Side-chain changes in a minibinder against Necrosis-inducing secreted protein 1

The starting design was a helical minibinder of 89 residues, modelled against Necrosis-inducing secreted protein 1 from Hypocreomycetidae. All structures and effects on binding were computational judgments, not measurements.

Target sequence, possibly a single domain: MQFLTSLAAAASLVSLASARISGIALPQTVKAGDNINAIVVTEGYIQSVQDIAIAFGVAPAASAYPGTLSTLLGSFYLGPEQSNVQNNITEPITIPESLVPGEYVIAASLFSLYGASSSPTVSNYNVTVNVGNETSTTYVRSQFYVGNSNSTVCLGGYTRKI

Starting binder sequence: STEAEQFMQMLEENMPPQSKEERALYKKLKKELKKAGGDDDKAFKAFEKVLKKSEKKFDKMEDPIAKIRLEEMKELNAHMKKKAKAKSQ

Backbone model:
């Protein structure tokens, strides 16, 4: 077991860079039946993270609720090679052919182990997208918070109507 | 610290630059912050101008996240500008 060697290496990695998943991004408009790239957005983070898996789902905006994926679009193992990465991660998903034009929420649920205690953590992200005639090259990102000791601001989460 | 200083701090801490283009953008924003000399109105107007001028360059980048991040910087600027005006009454 390389635990003592891993501790020394982990301390060095924490001092250099660590990263976590901070959200998802999707095309602002998607065409039913298209294969698209969902982007799993990463950011620098003080603690190391073990990202285990992420799953995507879709629901009409009127019936979407936090923490529910509804119709599964895909699930993806992440593991050590896709944990603490500085670059964004791309996951291929297919938009169901059966979706009629309209406003939908694409949601993701991420399972991770945070920090030295490997604390099991579920993170949920969502993006409102339009199902329309063409998959756009313009992307929208899930909400995220920026702040300092004084204030916090919510950014992203753009909603677009047809 | 001023609201303009907090804007730049929030960008650097929460949205560290991910590209050469973003590093250059942040350098321009820091320059305008210094020029404003603590005047929030002056700083936020200058930030708006710099962010707007960057649109064409960021629109050409292959990474779709780059364009989103620029729009989010503009959102943060608008929010902090509004906060600064409320504080000055």
């Amino acid at each position: 077991m390389q635990f003592l060697t891993s501790l020394a290496a982990a301390a060095s990695l924490v001092s250099l860079a660590s990263a976590r998943i901070s959200g998802i991004a999707l095309p602002q408009t998607v065409k039913a039946g298209d294969n698209i790239n969902a982007i799993v957005v990463t950011e620098g983070y003080i603690q190391s993270v073990q990202d285990i898996a992420i799953a995507f789902g879709v629901a009409p905006a009127a019936s979407a609720y936090p923490g529910t994926l509804s119709t599964l679009l895909g699930s993806f193992y992440l593991g050590p090679e896709q944990s603490n990465v500085q670059n964004n991660i791309t996951e291929p998903i297919t938009i169901p052919e059966s979706l009629v034009p309209g406003e939908y929420v694409i949601a993701a649920s991420l399972f991770s182990l945070y920090g030295a205690s490997s604390s099991p953590t579920v993170s949920n992200y969502n993006v409102t997208v339009n199902v329309g005639n063409e998959t756009s090259t313009t992307y929208v990102r899930s909400q995220f918070y920026v702040g300092n000791s004084n204030s916090t601001v919510c950014l992203g989460g753009y909603t677009r109507k047809i | 610290s001023t609201e303009a200083e907090q804007f730049m701090q929030m960008l650097e801490e929460n949205m560290p630059p991910q590209s050469k283009e973003e590093r250059a953008l942040y350098k321009k924003l820091k320059k305008e912050l210094k020029k404003a000399g603590g005047d929030d109105d002056k700083a936020f107007k200058a930030f708006e101008k710099v962010l707007k001028k960057s649109e064409k360059k960021f629109d050409k980048m292959e990474d779709p996240i780059a364009k989103i991040r620029l729009e989010e910087m503009k959102e943060l600027n608008a929010h902090m500008k509004k906060k600064a005006k409320a504080k000055s009454q």

The binder sat on a site made largely of strands. Its helix 4 ran from target I39 and Y139, which met binder P64, I65 and I68, past a salt bridge between binder E72 and target R141, to target V153 and L155, which met binder E75, L76 and H79. Helix 1 and the following loop lay along target V146 to S151. Each round mutated the binder and compared the result with the parent, the best design up to then.

Round 1. I65V with I68N was strongly disfavored by the calculation, and the variant could not be placed reliably. In helix 4 of the parent, I65 had rested on target I39, and I68 on target Y139, V140 and R141. Shortening one side chain and making the other polar probably weakened this hydrophobic patch.

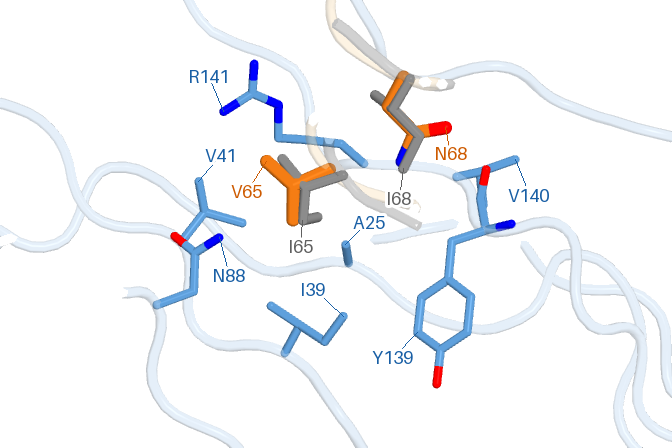
I65V and I68N overlaid on the parent's pose near target I39, Y139 and R141, with old side chains gray, new ones orange and target residues blue. Dashes in these pictures mark polar contacts in a single prediction; some don't hold up in repeat predictions, and the text doesn't count them.

Round 2. With N14S and R69I, predicted binding was far weaker and the pose uncertain. N14, in helix 1, had touched target V146 and hydrogen-bonded to the backbone of target G147, which the shorter serine may not reach. R69, in helix 4, had only grazed target R141, but its replacement could also have contributed.

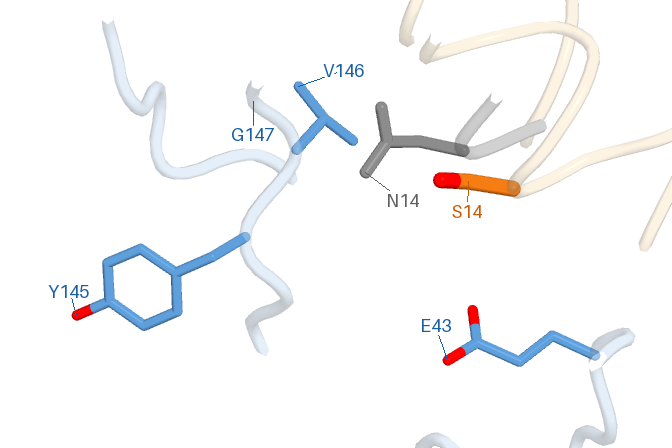
N14S overlaid on the parent's pose beside target V146 and G147.

Round 3. E72R and L76N together were predicted to destabilize the complex severely, leaving no dependable arrangement. Arginine put a positive charge where E72 had paired with target R141. Asparagine put a polar amide where L76 had covered target V146, V153 and L155. Either change in mid-helix 4 could have been responsible.

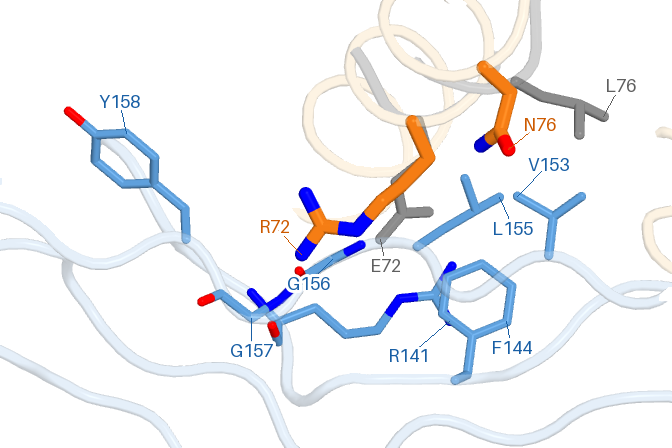
E72R and L76N overlaid on the parent's pose near target R141, V153 and L155.

Round 4. The variant carrying I65D and R69Y was predicted to bind much worse, and its position was unresolved. Aspartate brought a charge to the site that had packed against target I39, a likely penalty. Whether the bulky tyrosine near target R141 added to it was unclear.

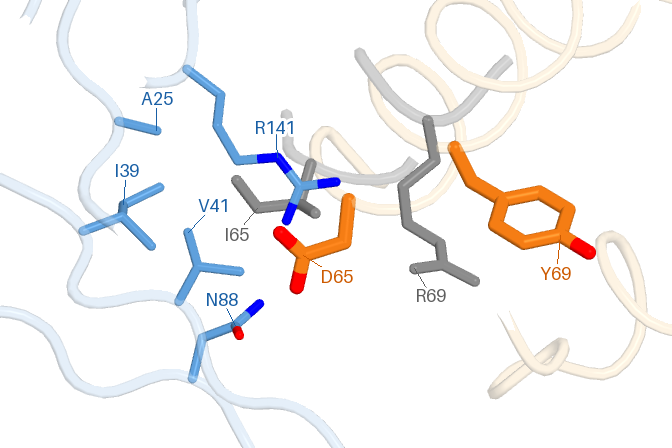
I65D and R69Y overlaid on the parent's pose near target I39 and R141.

Round 5. M10E and E13T, both in helix 1, made predicted binding much weaker, with no trustworthy pose. M10 had lain against target G147, N148 and S151, whereas E13 had only brushed the first two. Replacing a packed methionine with a carboxylate, which is costly to remove from water, seemed the likelier cause.

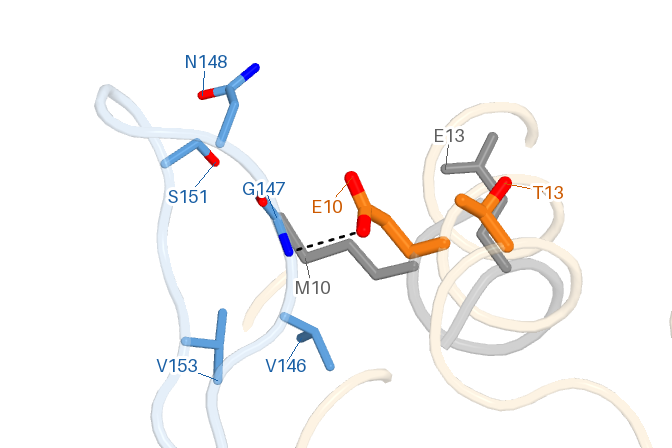
M10E and E13T near target G147, N148 and S151.

Round 6. M10I with E75V was favored by the calculation, and this design became the parent. I10 kept target G147 and N148 and exchanged S151 for the hydrophobic V146. V75 stayed against target L155 but lacked the glutamate's hydrogen bond to the backbone of target G156, and binder L76 lost its contact with L155. Branched nonpolar side chains facing nonpolar partners plausibly outweighed these losses, though neither mutation was tested alone.

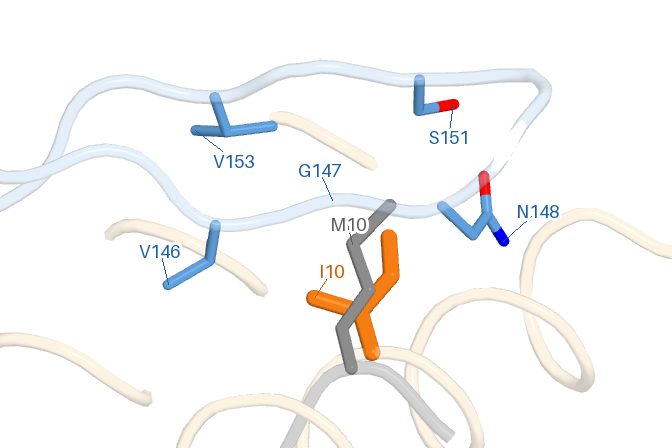
M10I beside target V146, G147 and N148.

Round 7. Q6Y and I68S were predicted to destabilize the complex greatly, and no clear binding mode emerged. In this parent, Q6 of helix 1 only skimmed target N148, N150 and S151. Suspicion therefore fell more on the small, polar serine, which could hardly replace isoleucine against target Y139, V140 and R141.

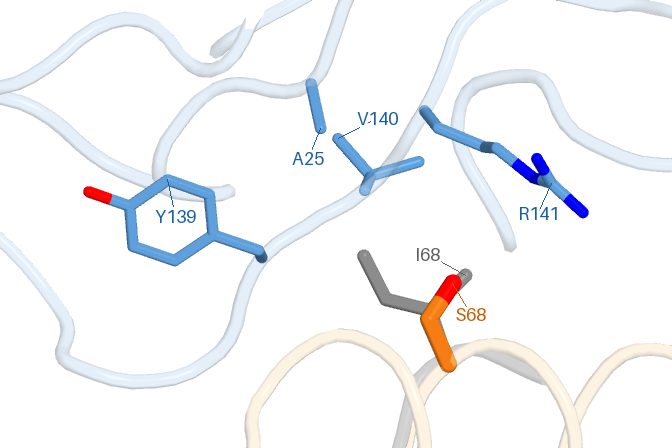
I68S overlaid on the parent's pose beside target Y139, V140 and R141.

Round 8. For I10L with P64I, predicted binding fell sharply and the placement was unreliable. I10 had fitted against target V146 to N148, and P64, near the start of helix 4, against target I39 and Y139. Both replacements were nonpolar, so altered side-chain shape or the loss of proline's backbone constraint may have mattered.

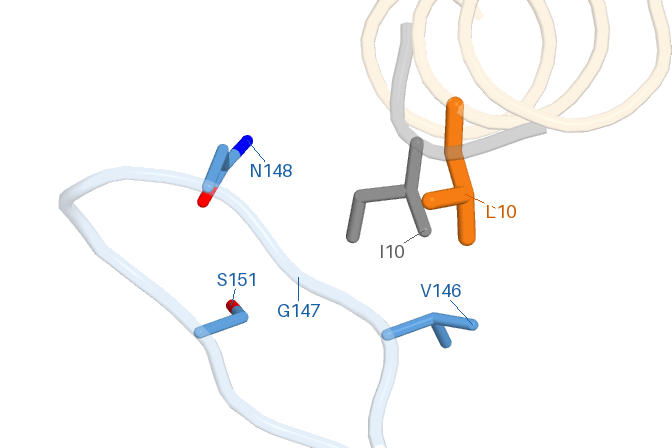
I10L overlaid on the parent's pose beside target V146, G147 and N148.

Round 9. M15F with R69M was heavily disfavored by the calculation. M15, in the loop after helix 1, had touched target V146, while F15 lay on target F144 and L155. M69 removed a positive charge close to target R141, and binder K83 gained packing on target S151. However, binder I10 lost target N148, and binder N14 lost its hydrogen bond to target G147. A looser fit of helix 1 may have cost more than the rest gained.

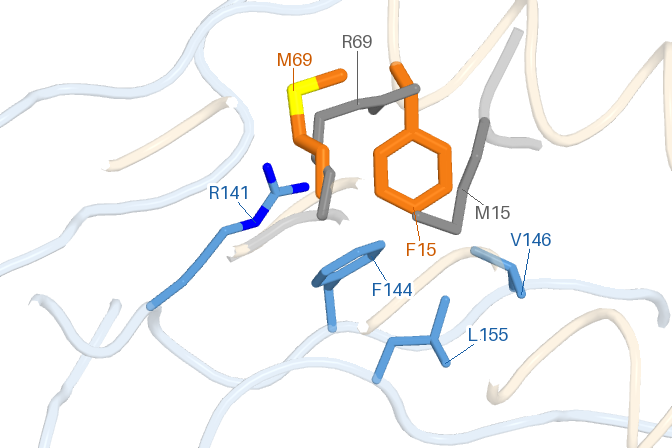
M15F and R69M near target R141, F144, V146 and L155.

Round 10. I68E combined with K83S was predicted to bind far worse, and the model settled on no pose. Glutamate placed a charge in the packing site on target Y139 and V140, and the nearby target R141 evidently did not rescue the variant. Serine, late in helix 4, was probably too short to keep the hydrogen bond from K83 to target S151.

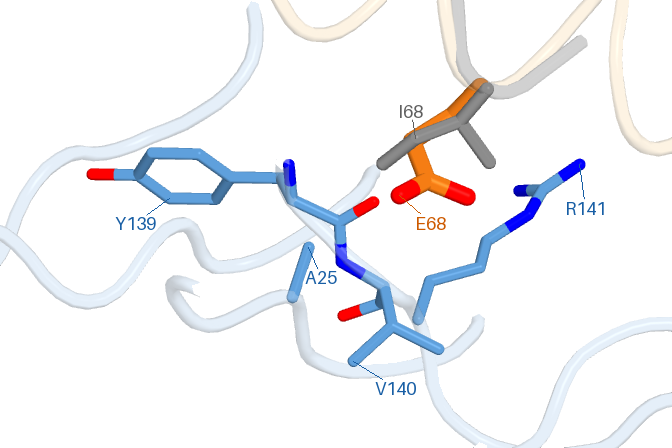
I68E overlaid on the parent's pose beside target Y139, V140 and R141.

Round 11. I68Q and E71K gave much weaker predicted binding and an ill-defined complex. E71, in helix 4, had made no persistent contact with the target, although reversing its charge could have acted at a distance. The simpler inference was that even an uncharged polar residue at 68 suited target Y139 and V140 poorly.

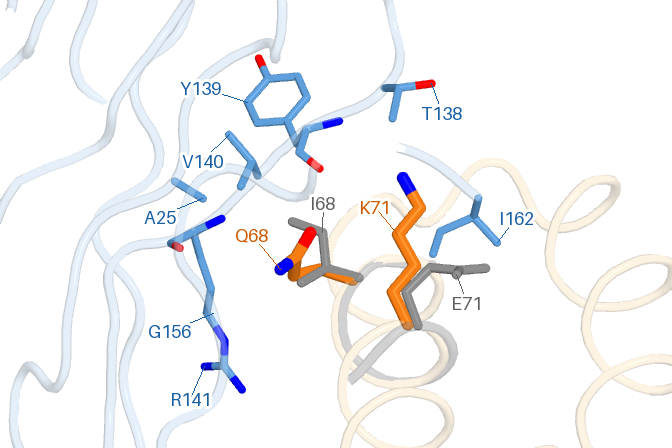
I68Q and E71K overlaid on the parent's pose near target T138, Y139 and R141.

Round 12. Q6E with R69Q was predicted to destabilize the complex. E6 formed a hydrogen bond to target N148, Q69 removed the like-charge pairing with target R141, and binder M15 picked up target F144. Yet binder I10 again lost target N148, and binder N14 its bond to target G147. Round 9 had also replaced R69 and lost these contacts, so the arginine may have helped set the pose despite its charge.

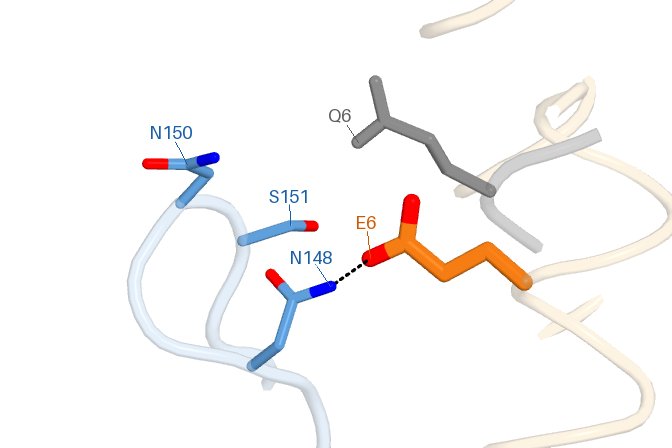
Q6E beside target N148, N150 and S151.

Round 13. Q9E with I68V was predicted to bind better, and both mutations were carried forward. E9, in helix 1, retained the glutamine's hydrogen bond to target N148, possibly as a stronger acceptor. V68 kept target Y139 but no longer packed against V140 or R141. The contacts did not clearly explain the gain, but they showed that a smaller side chain was tolerated at 68 when it stayed nonpolar.

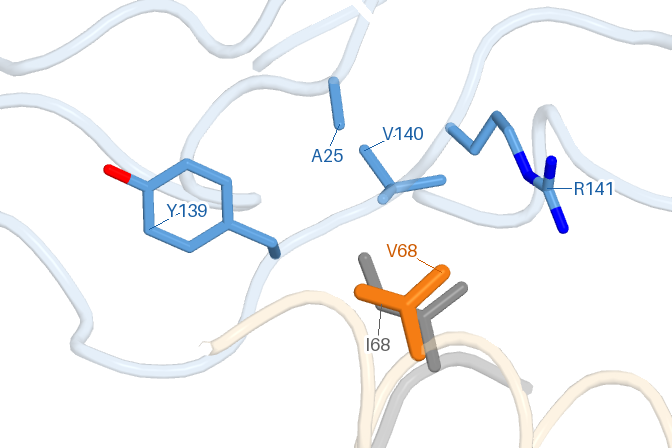
I68V beside target Y139, V140 and R141.

Round 14. K67E and E72A, both in helix 4, were strongly disfavored by the calculation, which gave no credible pose. K67 had hydrogen-bonded to target T138, and E72 had paired with target R141 while leaning on target F144. Alanine could form no salt bridge, so this result, like round 3, pointed to a need for the acid at 72, without isolating it.

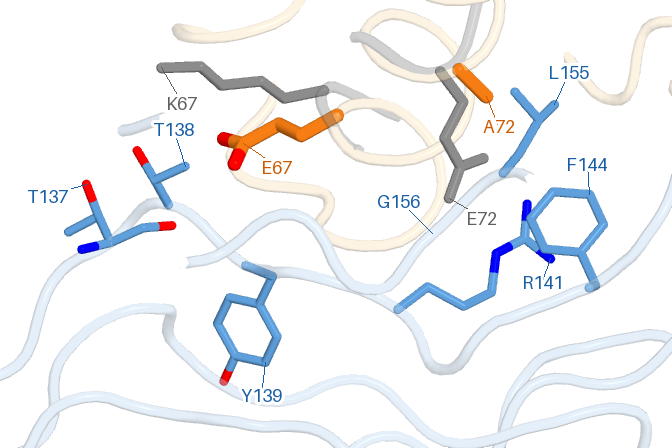
K67E and E72A overlaid on the parent's pose near target T138, R141 and F144.

Round 15. L76F with H79I left predicted binding about the same, and the parent was retained. L76 had packed only on target V153 in this parent, whereas F76 also reached target V146 and L155. I79 lay on V153 as the histidine had. This patch apparently accepted other nonpolar shapes, but wider contact brought no net benefit.

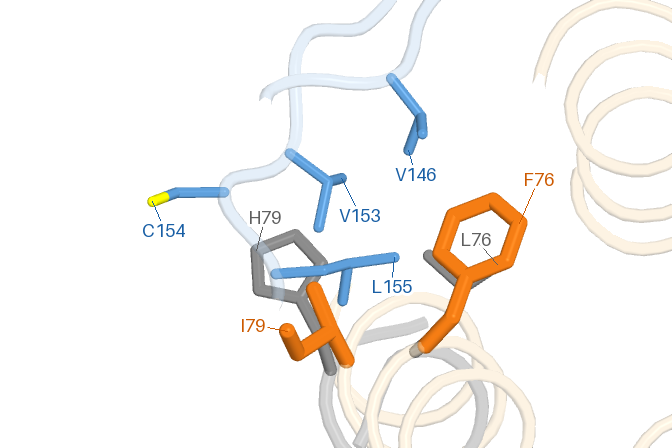
L76F and H79I near target V146, V153 and L155.

Round 16. I65M with N77M was predicted to stabilize the complex, and the variant became the parent. I65 had touched only target I39, while the longer, flexible methionine extended to target V41 and R141 as well. Position 77, also in helix 4, had no lasting target contact before or after. Fuller packing at 65 was the likelier explanation, although methionine at 77 may have favored the helix.

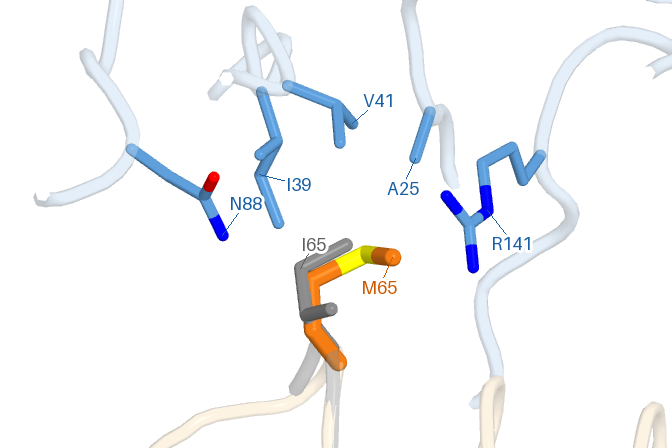
I65M beside target I39, V41 and R141.

Round 17. With I10V and V68E, predicted binding was far weaker and the binder's location uncertain. Valine shortened the side chain lying on target V146 to N148, and glutamate once more put a charge against target Y139. Because E68 had also appeared in round 10 with a similar result, little could be concluded about V10.

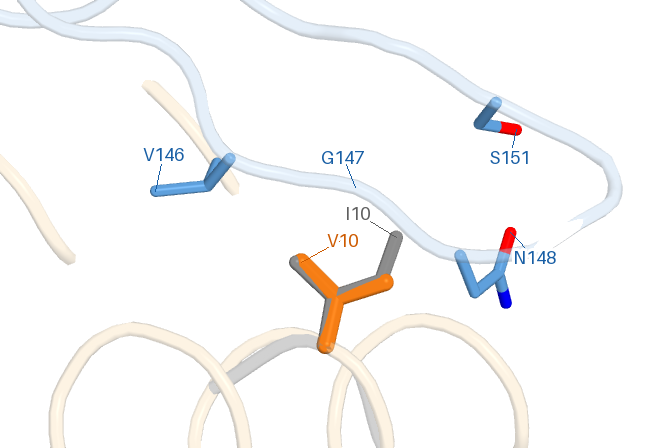
I10V overlaid on the parent's pose beside target V146, G147 and N148.

The best design was that of round 16, carrying Q9E, M10I, I65M, I68V, E75V and N77M. It was predicted to bind far better than the starting design, with a confidently modelled interface.

Final binder sequence: STEAEQFMEILEENMPPQSKEERALYKKLKKELKKAGGDDDKAFKAFEKVLKKSEKKFDKMEDPMAKVRLEEMKVLMAHMKKKAKAKSQ

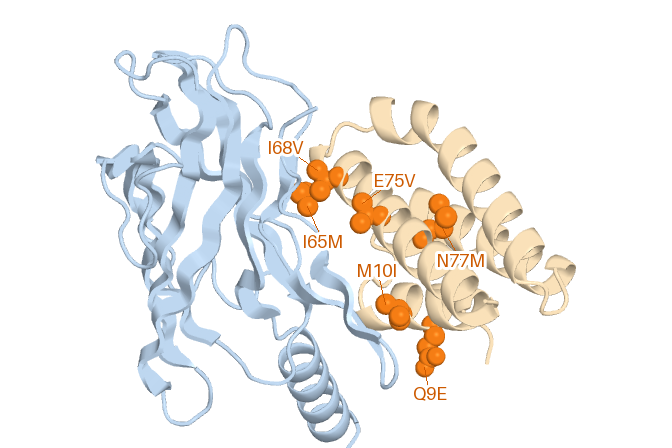
The final complex, with the target pale blue, the binder pale orange and side chains that differ from the start as orange spheres.

The predictions favored a binder whose helix 4 offered nonpolar side chains on both sides of a salt bridge. On one side, binder P64, M65 and V68 covered target I39, V41 and Y139. On the other, binder V75, L76 and H79 covered target V153 and L155, with room for phenylalanine at 76 and isoleucine at 79. Between them, binder E72 paired with target R141, while binder K67 and K83 added hydrogen bonds to target T138, N150 and S151. In helix 1, the favored arrangement was isoleucine at 10 against target V146 to N148, asparagine at 14 bonded to the backbone of target G147, and glutamate at 9 bonded to target N148.

The calculations argued most consistently against polar or charged residues at binder position 68. They also disfavored variants with an acid at 10 or 65, asparagine at 76, or a replacement for N14, P64, E72 or R69, even though R69 sat near a like charge. Because every mutation was tested with a partner, each single-position preference remained an inference.